Side-chain swaps in a nanobody designed against a QdtA cupin protein

The starting design is a 117-residue nanobody (VHH) that lays its framework face, CDR2 and CDR3 against a stretch near the C-terminus of its target, a sugar 3,4-ketoisomerase QdtA cupin domain-containing protein from Nitrosomonadales. Every structure here is modelled, and every binding outcome is a prediction drawn from those models, not a measurement.

Target: MDKQLIQRVKLLDLVCNEDDRGSLVVIEEQDNLPFIPKRIFFINVHSSSSVRAGHSSSSEELIVAVNGAVTIDLDNGEQQISLRLEEKNKALWLRPGVWLKLTEFTPGTILLVAASILFSETQYFKKPQRLSVD

Starting binder: QVQLQESGGGLVEAGGSLRLSCLGSGLSSSVDAMGWFRQAPGKEREFVASIYFSGGRTNYADSVKGRFTISRDNAKNTVYLQMSSLKPEDTAVYYCAGMSVEPGQVWGQGTQVTVSS

The predicted pose of the binder on its target:
């Protein structure tokens, strides 16, 4: 179900209920919401050539592709991977200090992002940081 | 070219007070929030206090709540950190940071605060 991709990075399965009208995808306490959000935002992407992020931060983040798809490059300072995030029922959970870059968006992609600290409290870094334990 | 310059650091006795200032220069009109962070030797840099320019909302780390006050001179893009009831564990280099909605942060050079017991 949930899958640790590299240290400090997990791919979580979200509860999804489907019927004739569509699907309901749930982010809820316990395994599906691993931290209490202080900030939630959307990224709405027009062009497939967009590149975003290219940093690490002092916040935990949960990232869901609620529409479309994106390639996420990840670096925890020891290991590097790339992930295609394209399912509405998957959430990527990053611990503080994990470096990420967002590329290869499908047109009209919408990412939902929840963060554990406020914008004004967040530090951004050019490189991966060791801000939490494995 | 946005530049931030901290001042007001120094040596102070435990229980004392100190006021830090952060002066922004250049094109700092695009800054949406400013704040203070600190780094003690051998520790990671940590959040201390912030103030949003729109609406003036302030936030504080739990470790400084009730002792530190952040404020701003709206006309000058200058923020202040009034520190009271200082403790030896407040000893650190204090950094001013400016944040904009555009990705990135600008940082000052830091000012040393040393609290003697």
């Amino acid at each position: 179900m949930d899958k640790q991709l590299i240290q400090r990075v997990k791919l979580l399965d979200l509860v999804c209920n489907e019927d004739d009208r569509g699907s309901l995808v749930v982010i809820e306490e316990q395994d599906n919401l691993p931290f209490i959000p202080k900030r939630i935002f959307f990224i709405n992407v027009h062009s497939s050539s967009s590149v975003r992020a290219g940093h690490s931060s002092s916040s935990e983040e949960l990232i869901v592709a609620v529409n479309g798809a994106v390639t996420i490059d990840l670096d925890n300072g020891e290991q590097q991977i790339s992930l295609r995030l394209e399912e509405k029922n998957k959430a990527l959970w990053l611990r503080p200090g994990v470096w990420l870059k967002l590329t290869e968006f499908t047109p009209g992609t919408i990412l939902l992002v929840a963060a554990s600290i406020l914008f004004s409290e967040t530090q951004y870094f050019k490189k991966p940081q060791r801000l939490s334990v494995d | 070219q946005v530049q931030l310059q901290e001042s007001g650091g120094g040596l102070v006795e435990a229980g004392g007070s100190l006021r830090l200032s952060c002066l922004g220069s250049g094109l700092s009109s695009s800054v949406d929030a400013m704040g203070w962070f600190r780094q003690a030797p051998g520790k990671e840099r940590e959040f201390v206090a912030s103030i949003y320019f729109s609406g003036g909302r302030t936030n504080y780390a739990d470790s400084v709540k009730g002792r530190f006050t952040i404020s701003r001179d709206n006309a000058k893009n200058t923020v202040y950190l009034q520190m009271s009831s200082l403790k030896p564990e407040d000893t650190a280099v204090y950094y001013c940071a400016g944040m904009s909605v555009e990705p990135g942060q600008v940082w000052g050079q830091g000012t040393q605060v040393t609290v003697s017991s």

Numbering is sequential along each chain, not an antibody scheme. Binder S50, Y52, N59 and M99 gather around target L118, F119 and S120. Framework F37, R45, F47 and W107 cover target E121 and Q123, binder E44 reaches target L131, and binder Q105 hydrogen-bonds to the target backbone. All swaps are in the binder, and each variant is made from the best design so far, the parent.

The first swap is M99N in CDR3, where methionine rests against target F119 and S120. Predicted binding rises, and this becomes the parent. The asparagine still touches target F119 and hydrogen-bonds to the backbone of F119 and T122, which probably accounts for the gain. Binder A33 also comes into contact with target S120.

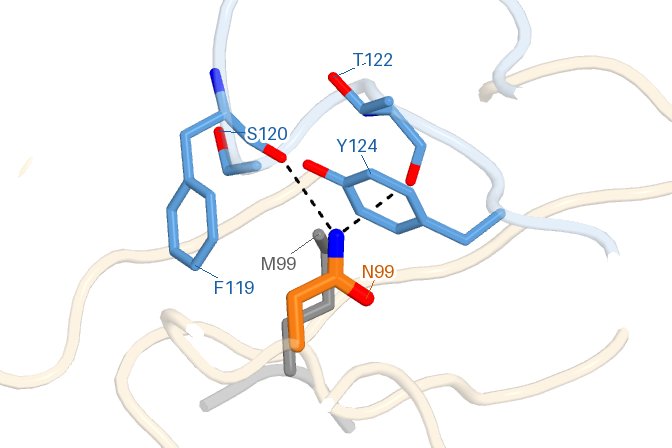
M99N beside target F119, S120, T122 and Y124, with the old side chain gray, the new one orange and target residues blue. Throughout, dashed lines are the polar contacts of just the one model drawn; the text follows the consensus of the predictions, so the two can differ.

Y52D replaces a CDR2 tyrosine lying against target S120. Compared with the parent, it is predicted to be far worse, and the model finds no reliable pose. A short carboxylate likely cannot replace the ring's broad packing surface.

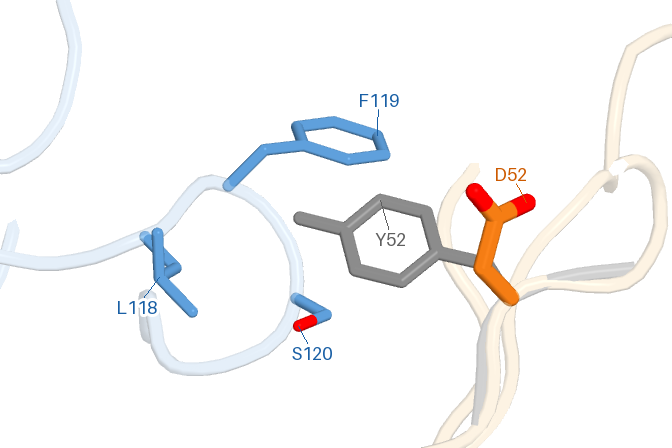
Y52D overlaid on the parent's pose, with target L118, F119 and S120.

A33V/N59R changes residues touching target S120 and L118, respectively. This variant is predicted to be a much weaker binder than the parent. Its placement is uncertain, and although both side chains grow, neither can be singled out.

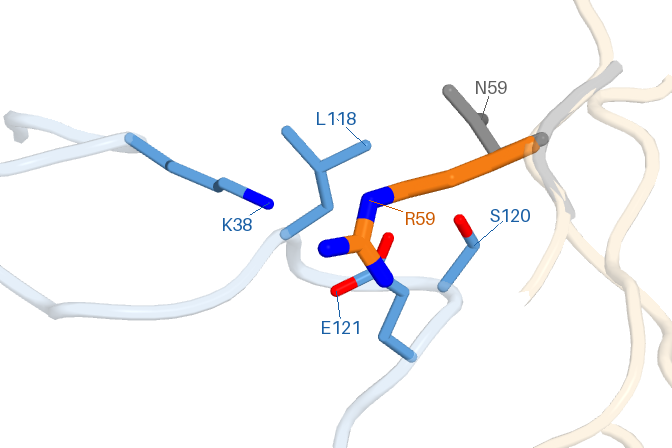
N59R overlaid on the parent's pose, with target K38, L118, S120 and E121.

S50D/Y52F alters two neighbours of target S120: the serine hydrogen-bonded to it and the tyrosine packed against it. The pair yields a far looser binder in the model, with no settled pose. Putting an acid near target E121 could be costly, but the lost tyrosine hydroxyl may matter too.

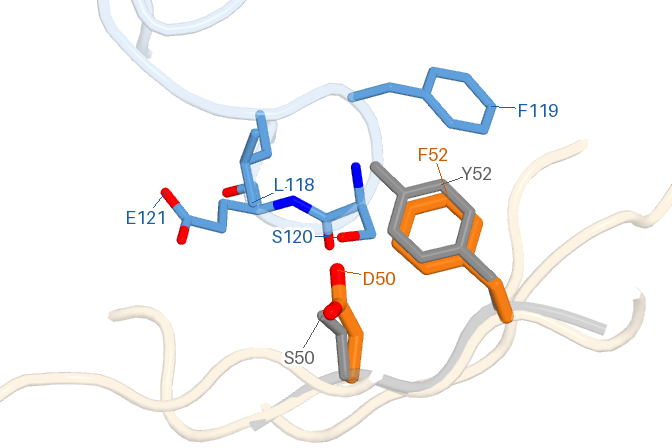
S50D/Y52F overlaid on the parent's pose, with target L118, F119, S120 and E121.

D32A/N99D changes two residues touching target F119, including the asparagine that bonds to the target backbone. The prediction is that it binds far less tightly than the parent, and no dependable pose emerges. Aspartate cannot donate hydrogen bonds as the amide can, a plausible cause that is not separated from D32A.

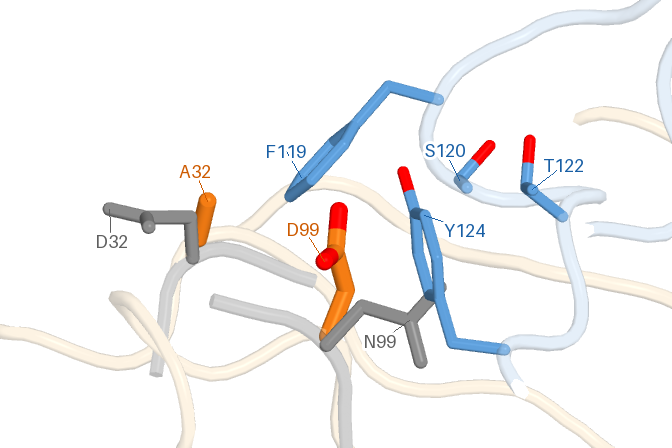
D32A/N99D overlaid on the parent's pose, with target F119, S120, T122 and Y124.

N59R now comes alone, at the CDR2 position touching target L118. The calculations indicate that it disfavors complex formation. Arginine keeps that contact and adds a salt bridge to target E121, which may not repay the cost of desolvating and ordering a long charged side chain. The loss is smaller than with A33V/N59R, suggesting that the valine added harm in that pairing.

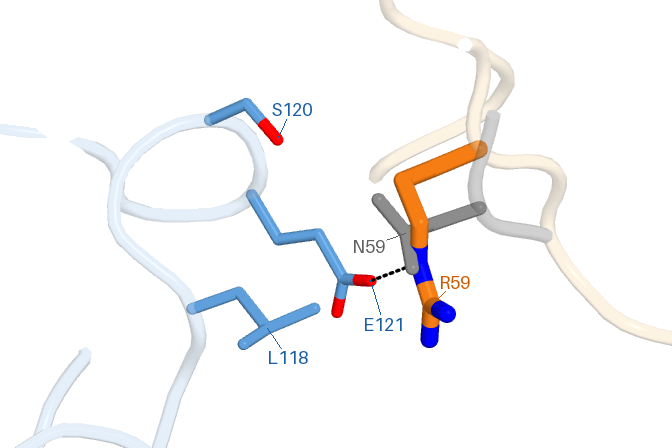
N59R with target L118, S120 and E121.

D32K/S50V swaps the aspartate against target F119 and the serine bonded to target S120. Predicted binding drops sharply, leaving no trustworthy pose. Valine has no hydroxyl to keep the hydrogen bond, though the charge reversal at binder position 32 could also contribute.

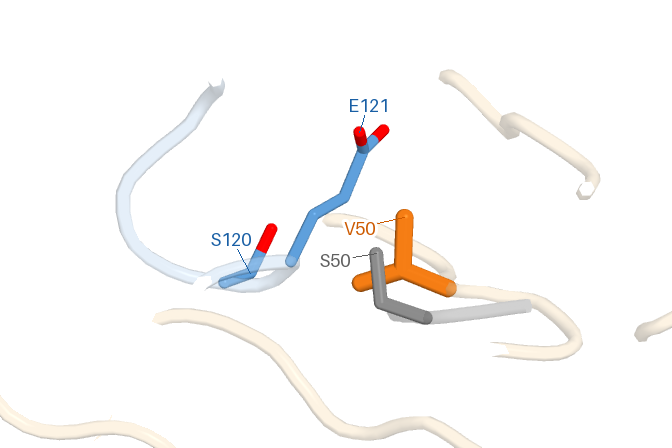
S50V with target S120 and E121.

A33S/Y52F/N99A/V101S changes two residues touching target S120 and two touching target F119. Against the parent it is computed to be far worse, and the binder cannot be placed with confidence. Alanine cannot make the asparagine's hydrogen bonds and serine offers less nonpolar surface than valine, but with four swaps the cause stays open.

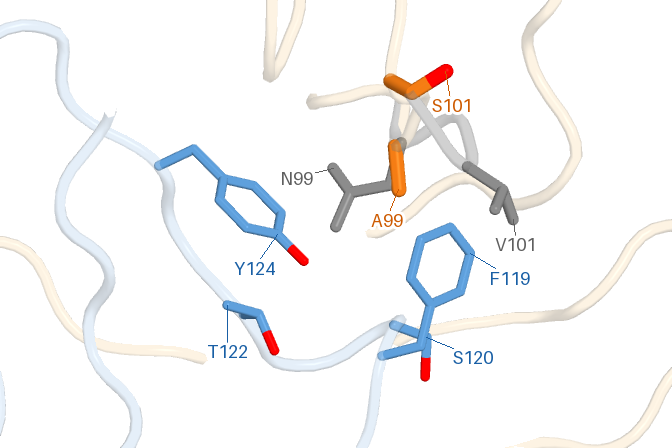
N99A and V101S overlaid on the parent's pose, with target F119, S120, T122 and Y124.

S100D replaces a CDR3 serine that only grazes target F119. This variant is a stronger predicted binder, so the parent now carries M99N/S100D. The aspartate makes the same marginal contact, so the contacts do not explain the gain.

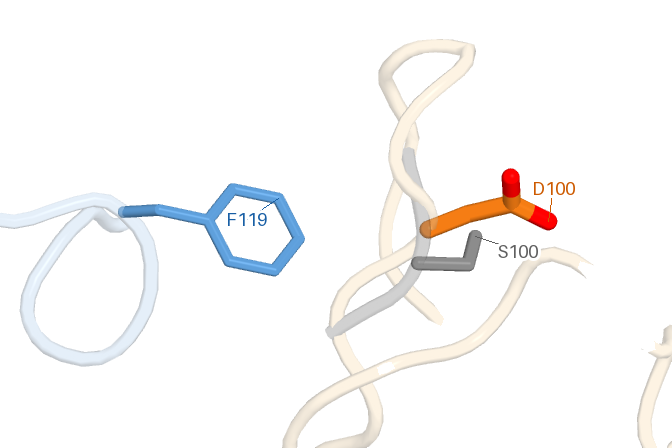
S100D with target F119.

In D32V/A33V/S54N/N99M, the old D32 skims target F119, A33 touches target F119 and S120, S54 has no steady partner, and N99 bonds to the target backbone. Together the swaps yield a tighter predicted binder, and all four are carried forward. V33 and M99 lie against target F119, while V32 stays marginal and N54 makes no lasting contact. Binder F47 takes over packing against target S120 from S50, and binder N59 gains a hydrogen bond to target E121. A more hydrophobic surround for the target's phenyl ring may outweigh the lost backbone bonds. Both V33 and M99 were on the losing side earlier, so their value seems to depend on their neighbours.

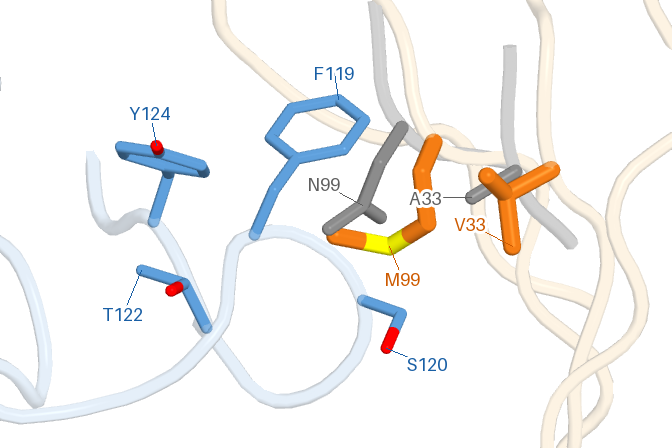
N99M and A33V with target F119, S120, T122 and Y124.

S50L/Y52H returns to the serine bonded to target S120 and the tyrosine resting on it. This variant is expected to bind far less tightly than the parent, and it has no convincing pose. Leucine adds bulk and removes a hydroxyl, a likely problem, though the histidine's share is unknown.

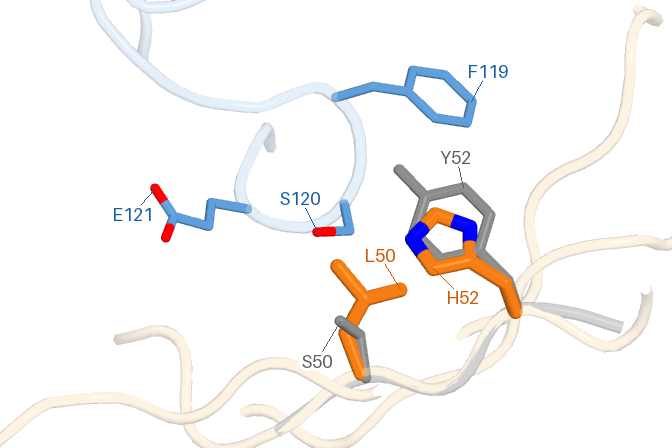
S50L/Y52H overlaid on the parent's pose, with target F119, S120 and E121.

P103L replaces a CDR3 proline nestled against target H55 and Y124. By the calculations, it strongly disfavors complex formation. Leucine holds no steady contact with the target. Proline probably both supplies the packing surface and restrains the loop in a shape that presents it.

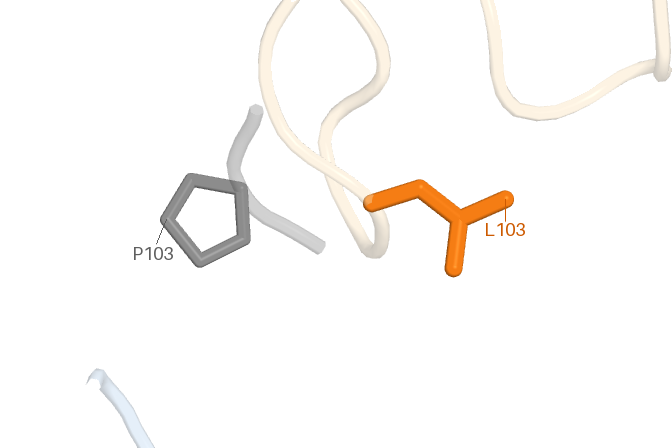
P103L, with the parent overlaid on the variant's pose.

D100S/G104Y changes CDR3 residues that just brush target F119 and Y124, respectively. Predicted binding rises, and this becomes the parent. S100 remains peripheral and Y104 has no steady target contact, but binder Y52 now reaches target F119, and binder M99 reaches target Y124. The benefit may be indirect, through a shift in the loop, and cannot be assigned to either swap.

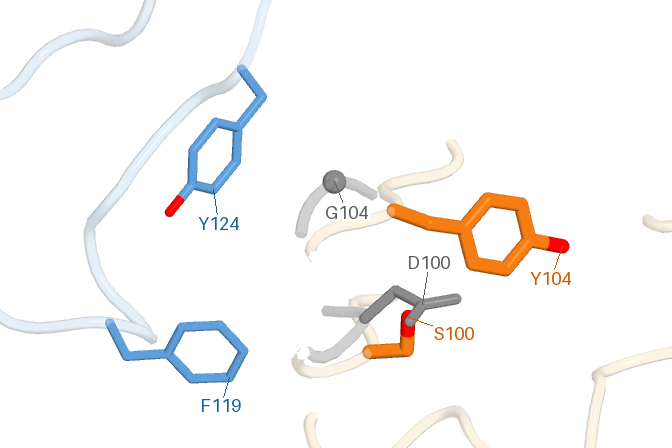
D100S/G104Y with target F119 and Y124.

Q105R replaces the glutamine that bonds to the backbone of target T122 and Y124 and lies along target Q123 and Y124. Relative to the parent, the prediction is far worse. Arginine bonds to the backbone of target F119 and T122 instead and gives up target Q123, while binder E44 loses its packing against target L131 and its hydrogen bonds to target S132. The longer side chain seems to shift how the whole binder sits.

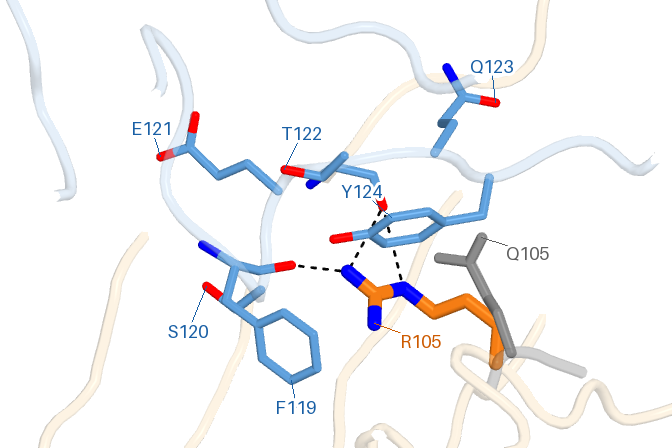
Q105R with target F119, S120, E121, T122, Q123 and Y124.

S50F changes only the serine hydrogen-bonded to target S120. The variant is a far weaker binder in the model, with no reliable pose. This isolates position 50 and agrees with the variants carrying aspartate, valine or leucine there: the site appears to need a small hydroxyl side chain.

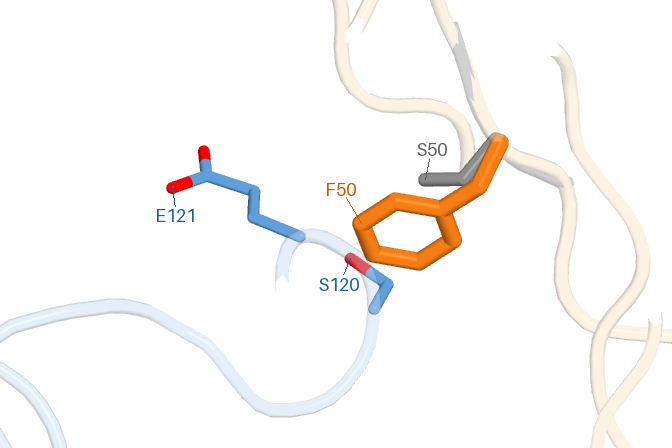
S50F overlaid on the parent's pose, with target S120 and E121.

S30R/V32P/V33A/N54S changes both valines now packed against target F119, plus two residues without steady contacts. It yields a looser predicted binder, so the parent stays. P32 still touches target F119, but R30, A33 and S54 make no lasting contact. Binder S50 and N59 gain packing against target S120 and L118, while binder F47, M99 and P103 lose theirs against target S120, Y124 and H55, respectively. Thinner cover around target F119 may contribute, though no swap is isolated.

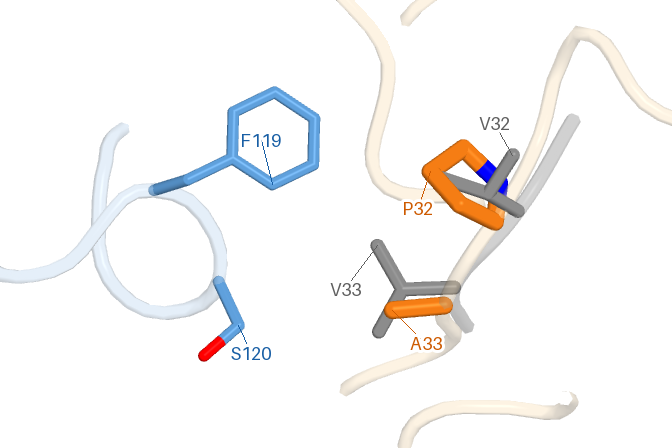
V32P and V33A with target F119 and S120.

The best design is therefore the parent produced by D100S/G104Y. It differs from the start by D32V/A33V/S54N/G104Y, since positions 99 and 100 have returned to their original residues. It is predicted to bind far better than the start, with a confidently modelled interface.

Final binder: QVQLQESGGGLVEAGGSLRLSCLGSGLSSSVVVMGWFRQAPGKEREFVASIYFNGGRTNYADSVKGRFTISRDNAKNTVYLQMSSLKPEDTAVYYCAGMSVEPYQVWGQGTQVTVSS

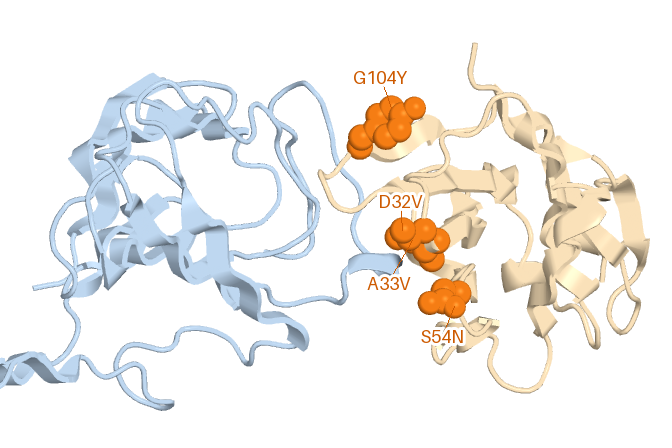
The final complex, with the target pale blue, the binder pale orange and side chains that differ from the start as orange spheres.

For this target, the predictions favor a nonpolar surround for target F119, built from binder V32, V33, Y52, M99 and V101. Asparagine is favored at 99 in the starting background, so that position is best judged with its neighbours. The predictions also favor compact polar partners for the target's short helix, with binder S50 bonding to target S120 and binder N59 to target E121. In CDR3 they favor proline at 103 against target H55 and Y124, and glutamine at 105 for the backbone of target T122 and Y124. Framework F37, E44, R45, F47 and W107 carry the rest of the modelled interface, though none was varied. What they disfavor is anything tried in place of serine at 50, aspartate at 52, leucine at 103, and arginine at 59 or 105, even where it makes a new salt bridge or hydrogen bond.